Refining an antibody against a structural head protein

Our target is a structural head protein, and the sequence we have may be just one domain of it.

Target sequence: MSTVAQLSIYVKQFVRLNLKDEDVILTDGEKWNIFVLNKNKLLIRDSDRIVVTTIDYDSFGKIIKIDHSDFVNSSMATDKAYEVLKTYIAHRYGV

The binder is an antibody Fv, with a heavy and a light chain. We number sequentially along each chain, so these are not standard antibody positions.

Starting design: VH: EVKLVESGPELKKPGETVKISCKASGFTFTDYLINWVKQAPGKGLKWMGWIDADKGKTTYADDFKGRFAFSLETSASTAYLQINNLKNEDTATYFCARQDKRDDSMDYWGQGTTLTVSS VL: DIVMTQAPATLSVTPGDRVSLSCRASQSILVVLYWYQQKSHESPRLLLKYAENLASGIPSRFSGSGSGSDFTLTINSVEPEDVGMYYCQNYHNRRITFGGGTKLEIK

Computed backbone of the complex, before any changes:
């Protein structure tokens, strides 16, 4: 399963569970952030609040478009967005 | 009610110093950045920089590295802009604006302080 | 640094018109763009954040679109009180840049 397909699963969970903006601390200690716009766009932001990835999605969480900052490799940025979302959801559900 | 109230108009001569205040109320002052924005008569908005109301860390736009200093009086929820060695080109309205650290918007602005520098 | 270019410099309209104001960034800023209105002798007022998200208390006749480097503020039906200056603004690398502004006026 591709990283994009994995990311799609977590975006659908994010929508279904009505999850909110939050800072995310990865297992290596890196601080990231998920910011929600208009219930249809996620911004994945680094520790300096620089937007690295935007994810447009529909009301069911189906990804419409993914855009990355020009300053990052798109494959690495997709992998990072997946790690951030996965960690966020695990934190909320991993109780 | 969120408010930013700036000090009153200033009339100065070249070479003098001015200190403009921006008093905040209705929110937790230390949760925000305070921006300073210059608007010369008939001109657009020019960002001068910000100060982090929590820790006092400053960032200055390149054109404002020098004669300009931001400071805080945290116990009074007040930010200050000091301009040293005033010049005629400093004639402008100076706004303070809070920046929301979550979405980085400047959602509330002071009323502006008009500074006139003339000989 | 990122340069923000607004066009046109002045827009003369009739009340009820649908109008669009352009803002262009010199490089991609994704959606990190804010719009402000400044009426004569007033402070700027935040209209839109992240290109399209209406700020609190802003009428729904204001809308925004765009991503990357090309952005648009649309006023669906201009009202007389909408006269003023409109500025776009980005936040990149801890620095803020305003566009030069578009003046909206009534014919």
């Amino acid at each position: 399963m591709s990283t994009v397909a994995q990311l799609s699963i977590y975006v659908k969970q994010f929508v279904r569970l009505n999850l909110k903006d939050e800072d995310v601390i990865l297992t290596d200690g890196e601080k990231w952030n998920i910011f929600v716009l208009n219930k249809n766009k996620l911004l994945i932001r680094d520790s300096d609040r620089i937007v690295v990835t935007t994810i447009d999605y529909d009301s069911f969480g189906k990804i419409i478009k993914i855009d990355h900052s020009d300053f990052v490799n798109s494959s690495m940025a997709t992998d990072k967005a997946y790690e951030v979302l996965k960690t966020y959801i695990a934190h909320r559900y991993g109780v | 009610e969120v408010k930013l109230v700036e000090s009153g108009p200033e009339l100065k001569k070249p070479g003098e110093t001015v200190k403009i205040s921006c008093k905040a109320s209705g929110f937790t002052f230390t949760d925000y950045l305070i921006n300073w924005v210059k608007q010369a008569p008939g001109k657009g908005l020019k960002w001068m920089g910000w100060i982090d109301a929590d820790k006092g860390k400053t960032t200055y736009a390149d054109d404002f590295k020098g004669r300009f200093a931001f400071s805080l009086e945290t116990s009074a929820s007040t930010a200050y802009l000091q301009i040293n060695n005033l010049k005629n080109e400093d004639t402008a309205t100076y706004f303070c604006a809070r920046q929301d650290k979550r979405d980085d918007s400047m959602d509330y602005w002071g009323q502006g302080t008009t500074l006139t520098v003339s000989s | 640094d990122i340069v923000m270019t607004q066009a046109p410099a002045t827009l003369s309209v009739t009340p009820g018109d649908r109008v669009s104001l352009s803002c262009r960034a010199s490089q991609s800023i994704l959606v990190v763009l804010y719009w402000y209105q400044q009426k004569s002798h007033e402070s700027p007022r935040l209209l839109l954040k992240y290109a399209e998200n209406l700020a609190s208390g802003i009428p729904s006749r204001f809308s925004g679109s765009g991503s990357g480097s090309d952005f648009t503020l649309t006023i669906n039906s201009v009202e007389p009180e909408d006269v003023g200056m409109y500025y776009c603004q980005n936040y990149h690398n801890r620095r803020i840049t305003f566009g030069g502004g578009t003046k909206l006026e009534i014919k």

The site lies across several target strands and their loops. The strands offer a hydrophobic patch of Phe35, Leu37 and Leu43, bordered by Asn38 and Lys41. Nearby, a charged stretch of Arg45, Asp46, Asp48 and Arg49 leads into Ile50 and Val51, while another segment runs from Asp67 to Phe71. Every structure and binding effect we discuss is computed rather than measured, and could be mistaken. We compare each variant with the current lead, the best design so far.

We begin with light N93R, in CDR-L3, where the asparagine has no lasting contact with the target. The N93R form is predicted to perform on a par with the starting design, so we leave it behind. The longer arginine does reach target Ile50, but that contact apparently adds little here.

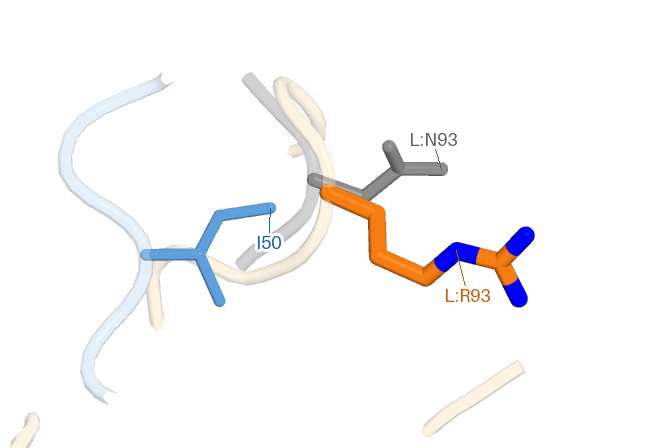
Light N93R beside target Ile50, with the old side chain in gray, the new one in orange and the target in blue. These views use one predicted model apiece and draw its polar contacts as dashes; a bond that most other predictions lack is treated as absent in the text.

Now take heavy L33D/K57E together with light E52Q. Heavy Leu33, in CDR-H1, only grazes target Arg49, and heavy Lys57, in CDR-H2, has no stable partner. Light Glu52, in CDR-L2, brushes target Asn38 and Lys41. For this variant, the predicted strength of binding persists, and the lead is unchanged. Heavy Asp33 forms a salt bridge with target Arg49, light Gln52 rests against target Leu37, and heavy Glu57 stays unengaged. However, heavy Lys101 loses its backbone hydrogen bond to target Arg49, and light Arg94 stops packing against target Asp48. The gains and losses may simply cancel.

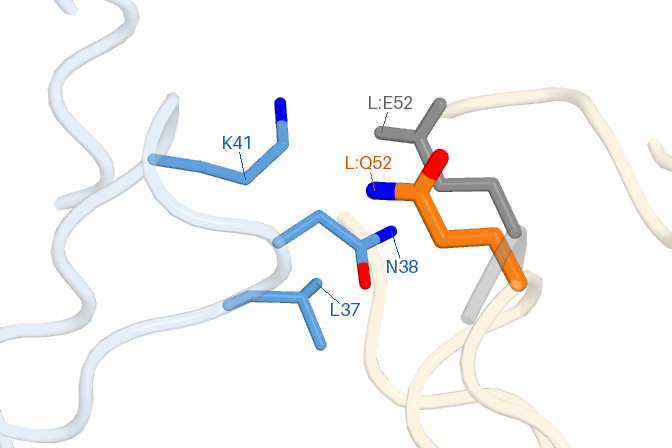
Light E52Q with target Leu37, Asn38 and Lys41.

Next is light Y50T, in CDR-L2. The tyrosine lies over target Phe35, Leu37 and Leu43 and hydrogen bonds to target Arg45. Per the model, Y50T probably lowers affinity for the target, so we keep the tyrosine. The variant has no reliable modelled placement, which leaves us no new contacts to read. A plausible explanation is that threonine is too short to cover the patch.

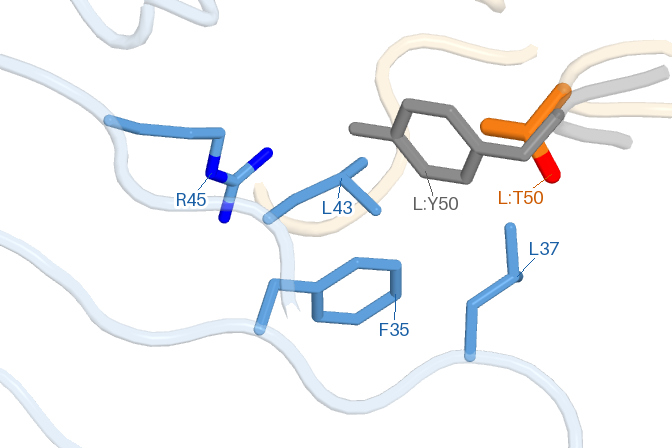
Light Y50T with target Phe35, Leu37, Leu43 and Arg45.

Back in CDR-L3, we try light H92I, where the histidine sits against target Phe71. With H92I in place, predicted binding rises sharply, and this becomes the current lead. Isoleucine keeps the Phe71 contact, and the framework residue light Ile2 now joins it there. Light Tyr91 and Arg94 also come to rest against target Ile50. Replacing a polar ring with a branched hydrocarbon likely suits the exposed phenylalanine and lets the surrounding residues settle closer to the target.

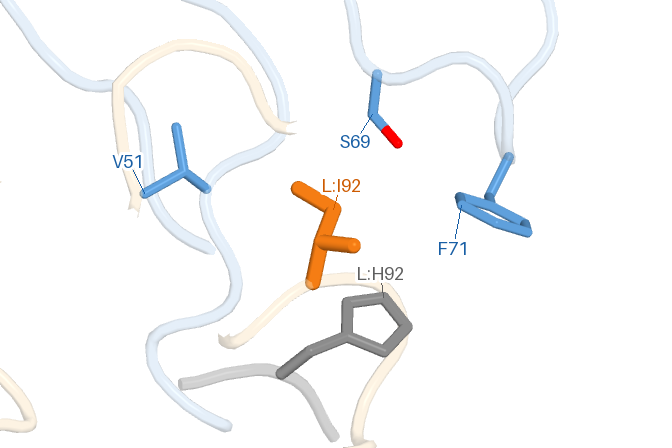
Light H92I with target Val51, Ser69 and Phe71.

On that lead we combine heavy L33P with light Y50I/R94M. Heavy Leu33 skims target Arg49, and light Tyr50 covers the hydrophobic patch and bonds to target Arg45. Light Arg94, in CDR-L3, forms salt bridges with target Asp46 and Asp48 while touching Ile50. This form is predicted to perform far worse than the current lead, and we discard it. Its position on the target cannot be modelled with confidence. It gives up an aromatic ring and a positive charge, and the proline may distort the heavy chain backbone, but we cannot divide the blame among them.

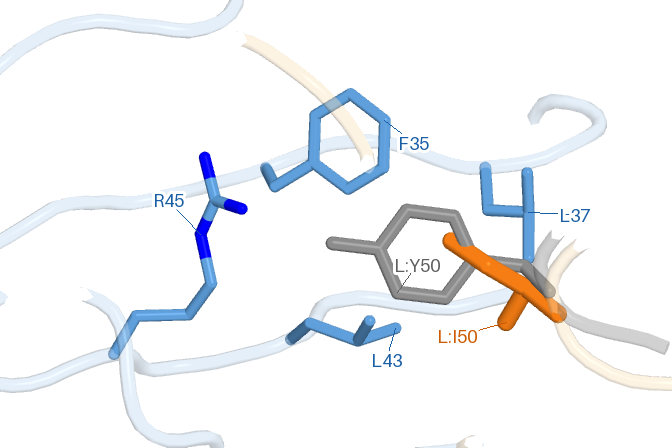
Light Y50I with target Phe35, Leu37, Leu43 and Arg45.

Now consider heavy K101E/R102K with light R95L. In CDR-H3, Lys101 lies against target Arg49 and makes a backbone hydrogen bond to it, while Arg102 makes one to target Arg45. Light Arg95, in CDR-L3, has no consistent target contact. For this variant, the computed strength of binding grows, and all three mutations go forward. Both backbone bonds survive, although heavy Glu101 does not retain the lysine's packing, and light Leu95 stays away from the target. The contacts do not explain the gain. Less positive charge near the target's arginines may help, but no variant separates these mutations.

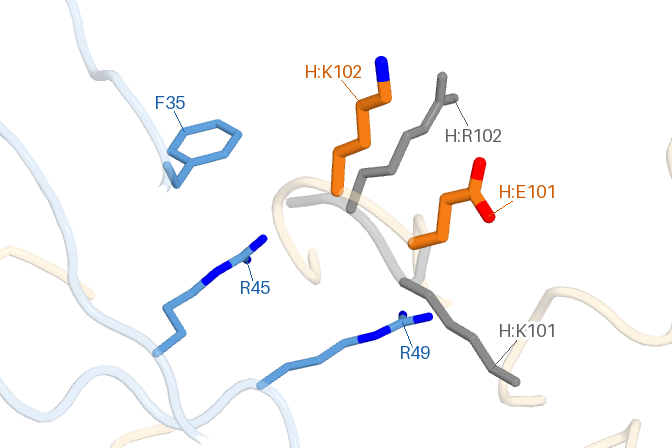
Heavy K101E/R102K with target Phe35, Arg45 and Arg49.

We return to light N93R, in a lead where the asparagine now touches target Phe71. Per the model, N93R probably lowers affinity in this setting, so the asparagine stays. Arginine touches the same phenylalanine, and the contacts offer no clear reason for the decline.

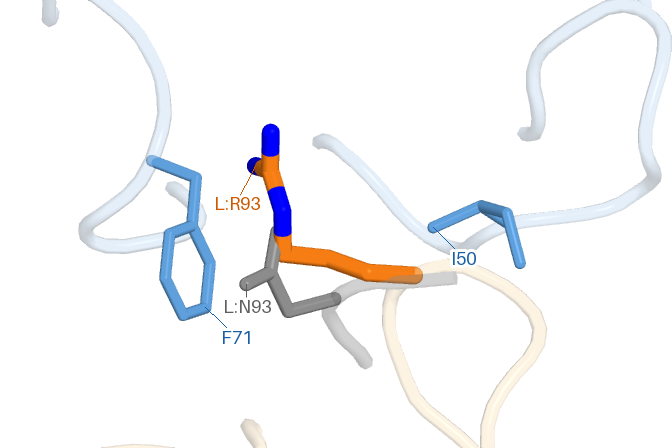
Light N93R with target Ile50 and Phe71.

One position along is light R94Y, replacing the arginine that pairs with target Asp46 and Asp48 and leans on Ile50. With R94Y in place, predicted binding stays level, and we keep the current lead. Tyrosine hydrogen bonds to target Asp48 and lies against both Asp48 and Ile50, while heavy Asp104 loses its packing against target Arg49. A large side chain with a polar tip seems able to stand in for the salt bridges, so positive charge is not essential here.

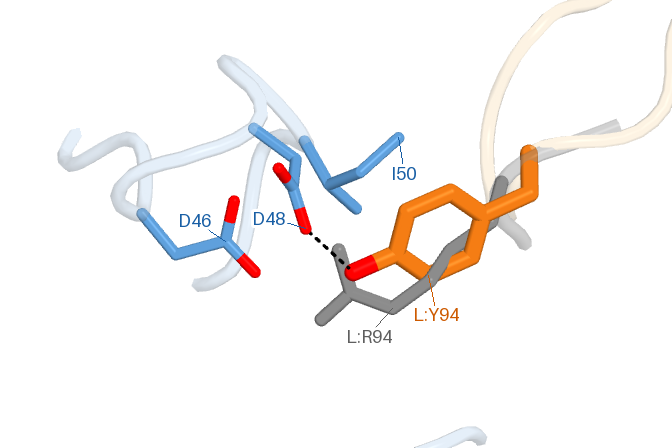
Light R94Y with target Asp46, Asp48 and Ile50.

That brings us to heavy D104S, in CDR-H3. The aspartate forms salt bridges with target Arg45 and Arg49, and also nestles against the latter. The D104S form is predicted to perform better than the current lead, and takes its place. Yet serine merely grazes target Arg49, and the salt bridges are gone, so the contacts alone cannot account for this. One possibility is that the cost of stripping water from the aspartate outweighs what its ion pairs return, especially with heavy Glu101 now close by.

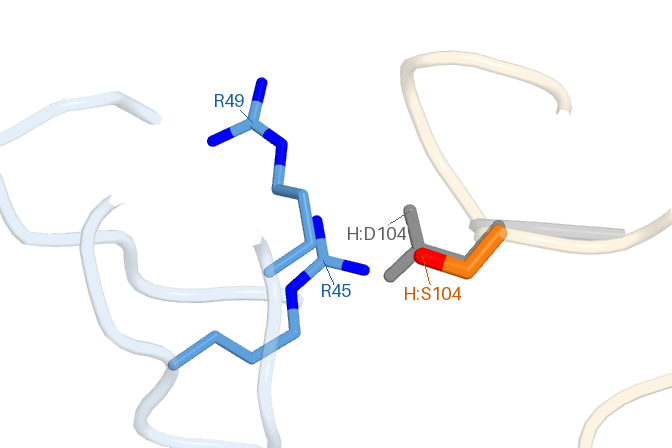
Heavy D104S with target Arg45 and Arg49.

Over in CDR-L1, we try light S28T, where the serine just brushes target Asp70. For the S28T variant, the modelled strength of binding holds steady, and the serine remains. Threonine makes fuller contact with Asp70, but an extra methyl group beside a charged residue probably offers little.

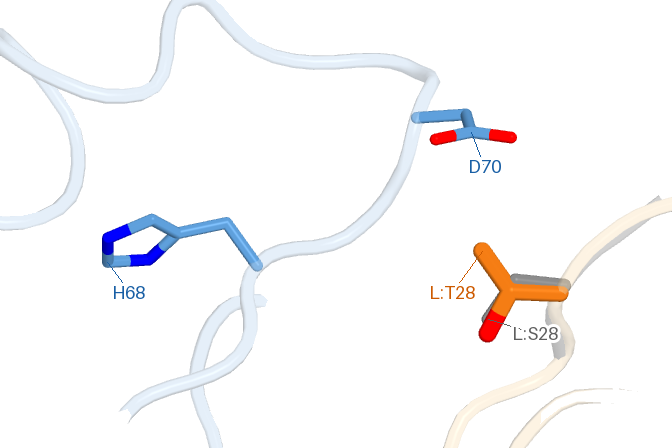
Light S28T with target His68 and Asp70.

We now revisit light Y50T on this lead, where the tyrosine still spans target Phe35, Leu37 and Leu43 and bonds to Arg45. Per the model, Y50T probably weakens affinity again, and we set it aside. This time we can read the structure, and threonine reaches only target Leu37. That supports our inference that a small side chain leaves too much of the patch uncovered.

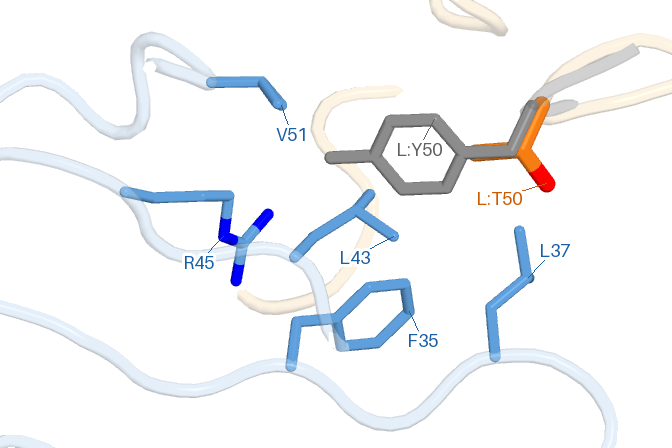
Light Y50T with target Phe35, Leu37, Leu43, Arg45 and Val51.

Next comes light Y91V, in CDR-L3, where the tyrosine rests against target Ile50. With Y91V in place, predicted binding falls, so the tyrosine stays. Valine hardly reaches Ile50, and light Ile2 and Gln27 both lose contact with target Phe71. Hydrophobic character alone seems insufficient. The ring's bulk may also help position the light chain against neighboring parts of the site.

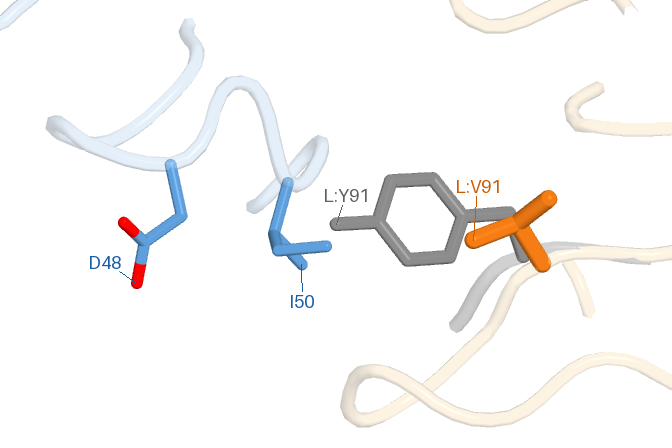
Light Y91V with target Asp48 and Ile50.

Here is light N93R again, with the asparagine still against target Phe71 and the lead now carrying heavy Ser104. The N93R form is predicted to perform better than the current lead, and we carry it forward. Arginine keeps the Phe71 contact, light Arg94 gains packing against target Asp48, and light Leu30 loses touch with target Val51. So the same mutation has been neutral, harmful and helpful in the predictions. Only heavy D104S separates this background from the one where it hurt. That suggests the effect depends on how the whole interface sits, though the contacts do not establish a mechanism.

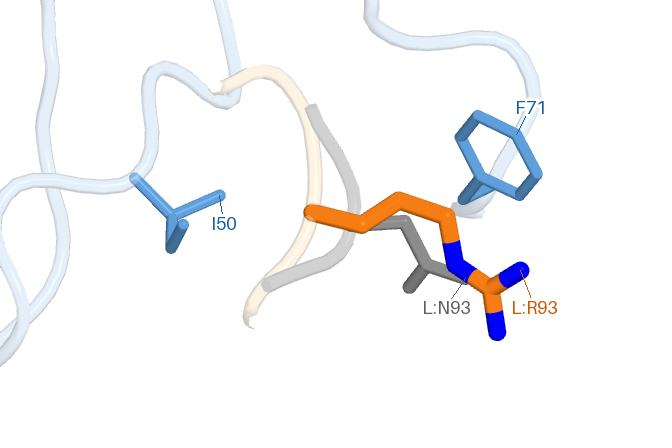
Light N93R next to target Ile50 and Phe71.

Now take light Y50W, replacing the tyrosine that covers the hydrophobic patch and hydrogen bonds to target Arg45. For the Y50W variant, the predicted strength of binding persists, and the lead stands. Tryptophan covers target Phe35, Leu37 and Leu43 and extends to Val51. The Arg45 bond disappears, however, and light Ile92 loses contact with target Phe71. Read alongside threonine, this suggests that a broad aromatic face is what matters, with extra coverage perhaps offsetting the losses.

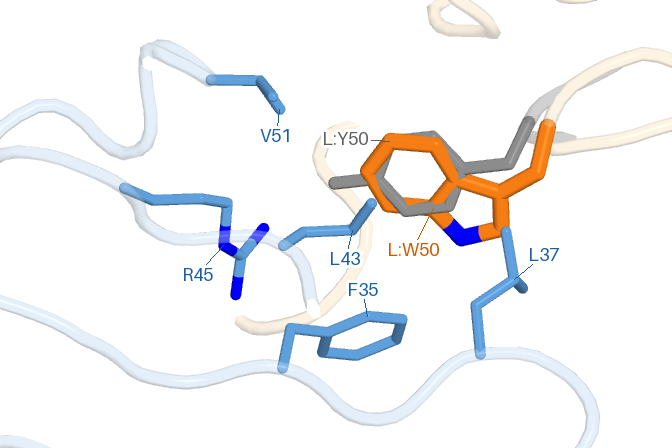
Light Y50W with target Phe35, Leu37, Leu43, Arg45 and Val51.

We turn to light Y91N. In this lead, the tyrosine lies against target Arg49 and Ile50 and hydrogen bonds to the backbone of target Asp48. Per the model, Y91N probably lowers affinity, and we do not adopt it. Asparagine holds no lasting target contact, and new contacts from light Leu30 to target Val51 and light Asn53 to target Leu37 do not compensate. Since both a small polar residue and a small hydrophobic one fall short, the tyrosine's size and reach likely matter.

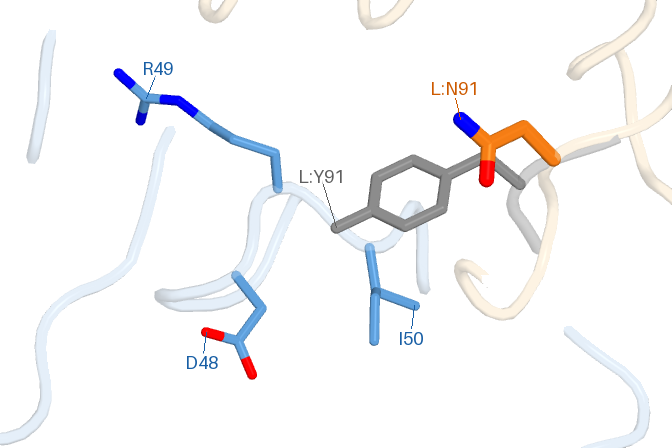
Light Y91N with target Asp48, Arg49 and Ile50.

Our best design therefore carries heavy K101E/R102K/D104S and light H92I/N93R/R95L. It is predicted to bind far better than the starting design, and its interface is modelled with confidence.

Final design: VH: EVKLVESGPELKKPGETVKISCKASGFTFTDYLINWVKQAPGKGLKWMGWIDADKGKTTYADDFKGRFAFSLETSASTAYLQINNLKNEDTATYFCARQDEKDSSMDYWGQGTTLTVSS VL: DIVMTQAPATLSVTPGDRVSLSCRASQSILVVLYWYQQKSHESPRLLLKYAENLASGIPSRFSGSGSGSDFTLTINSVEPEDVGMYYCQNYIRRLITFGGGTKLEIK

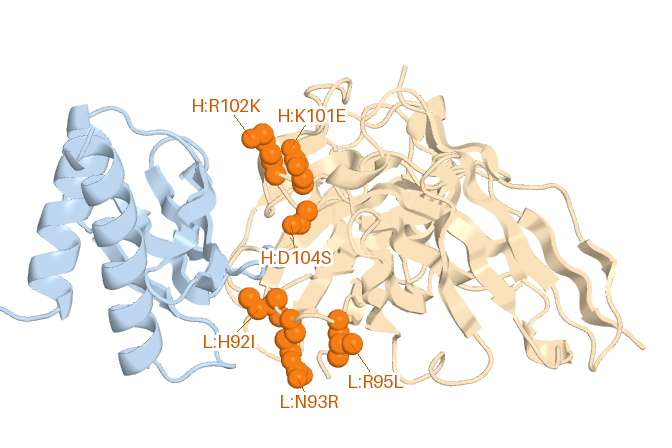
The whole final complex, with the target in pale blue, the binder in pale orange and side chains that differ from the start as orange spheres.

So what does this target want? The predictions favor an interface carried mostly by the light chain. Light position 50 needs a large aromatic over target Phe35, Leu37 and Leu43, either tyrosine or tryptophan. Light 91 favors tyrosine against the Asp48 to Ile50 loop. Light 92 strongly prefers isoleucine to histidine at target Phe71, where light Ile2, Gln27 and Arg93 also gather, although arginine at 93 helps only in some backgrounds. Light 94 accepts arginine or tyrosine, both long enough to touch target Ile50 while making a polar contact with Asp48. Light Leu30, Val31 and Val32 add packing, and light Glu52 and Asn53 hydrogen bond to target Asn38, though we have not tested these individually.

On the heavy chain, the favored design holds target Arg49 and Arg45 through backbone hydrogen bonds from positions 101 and 102, with a small neutral serine at 104. The predictions argue against shrinking either light Tyr50 or Tyr91, and against assuming that a salt bridge to the target's arginines is always worth having.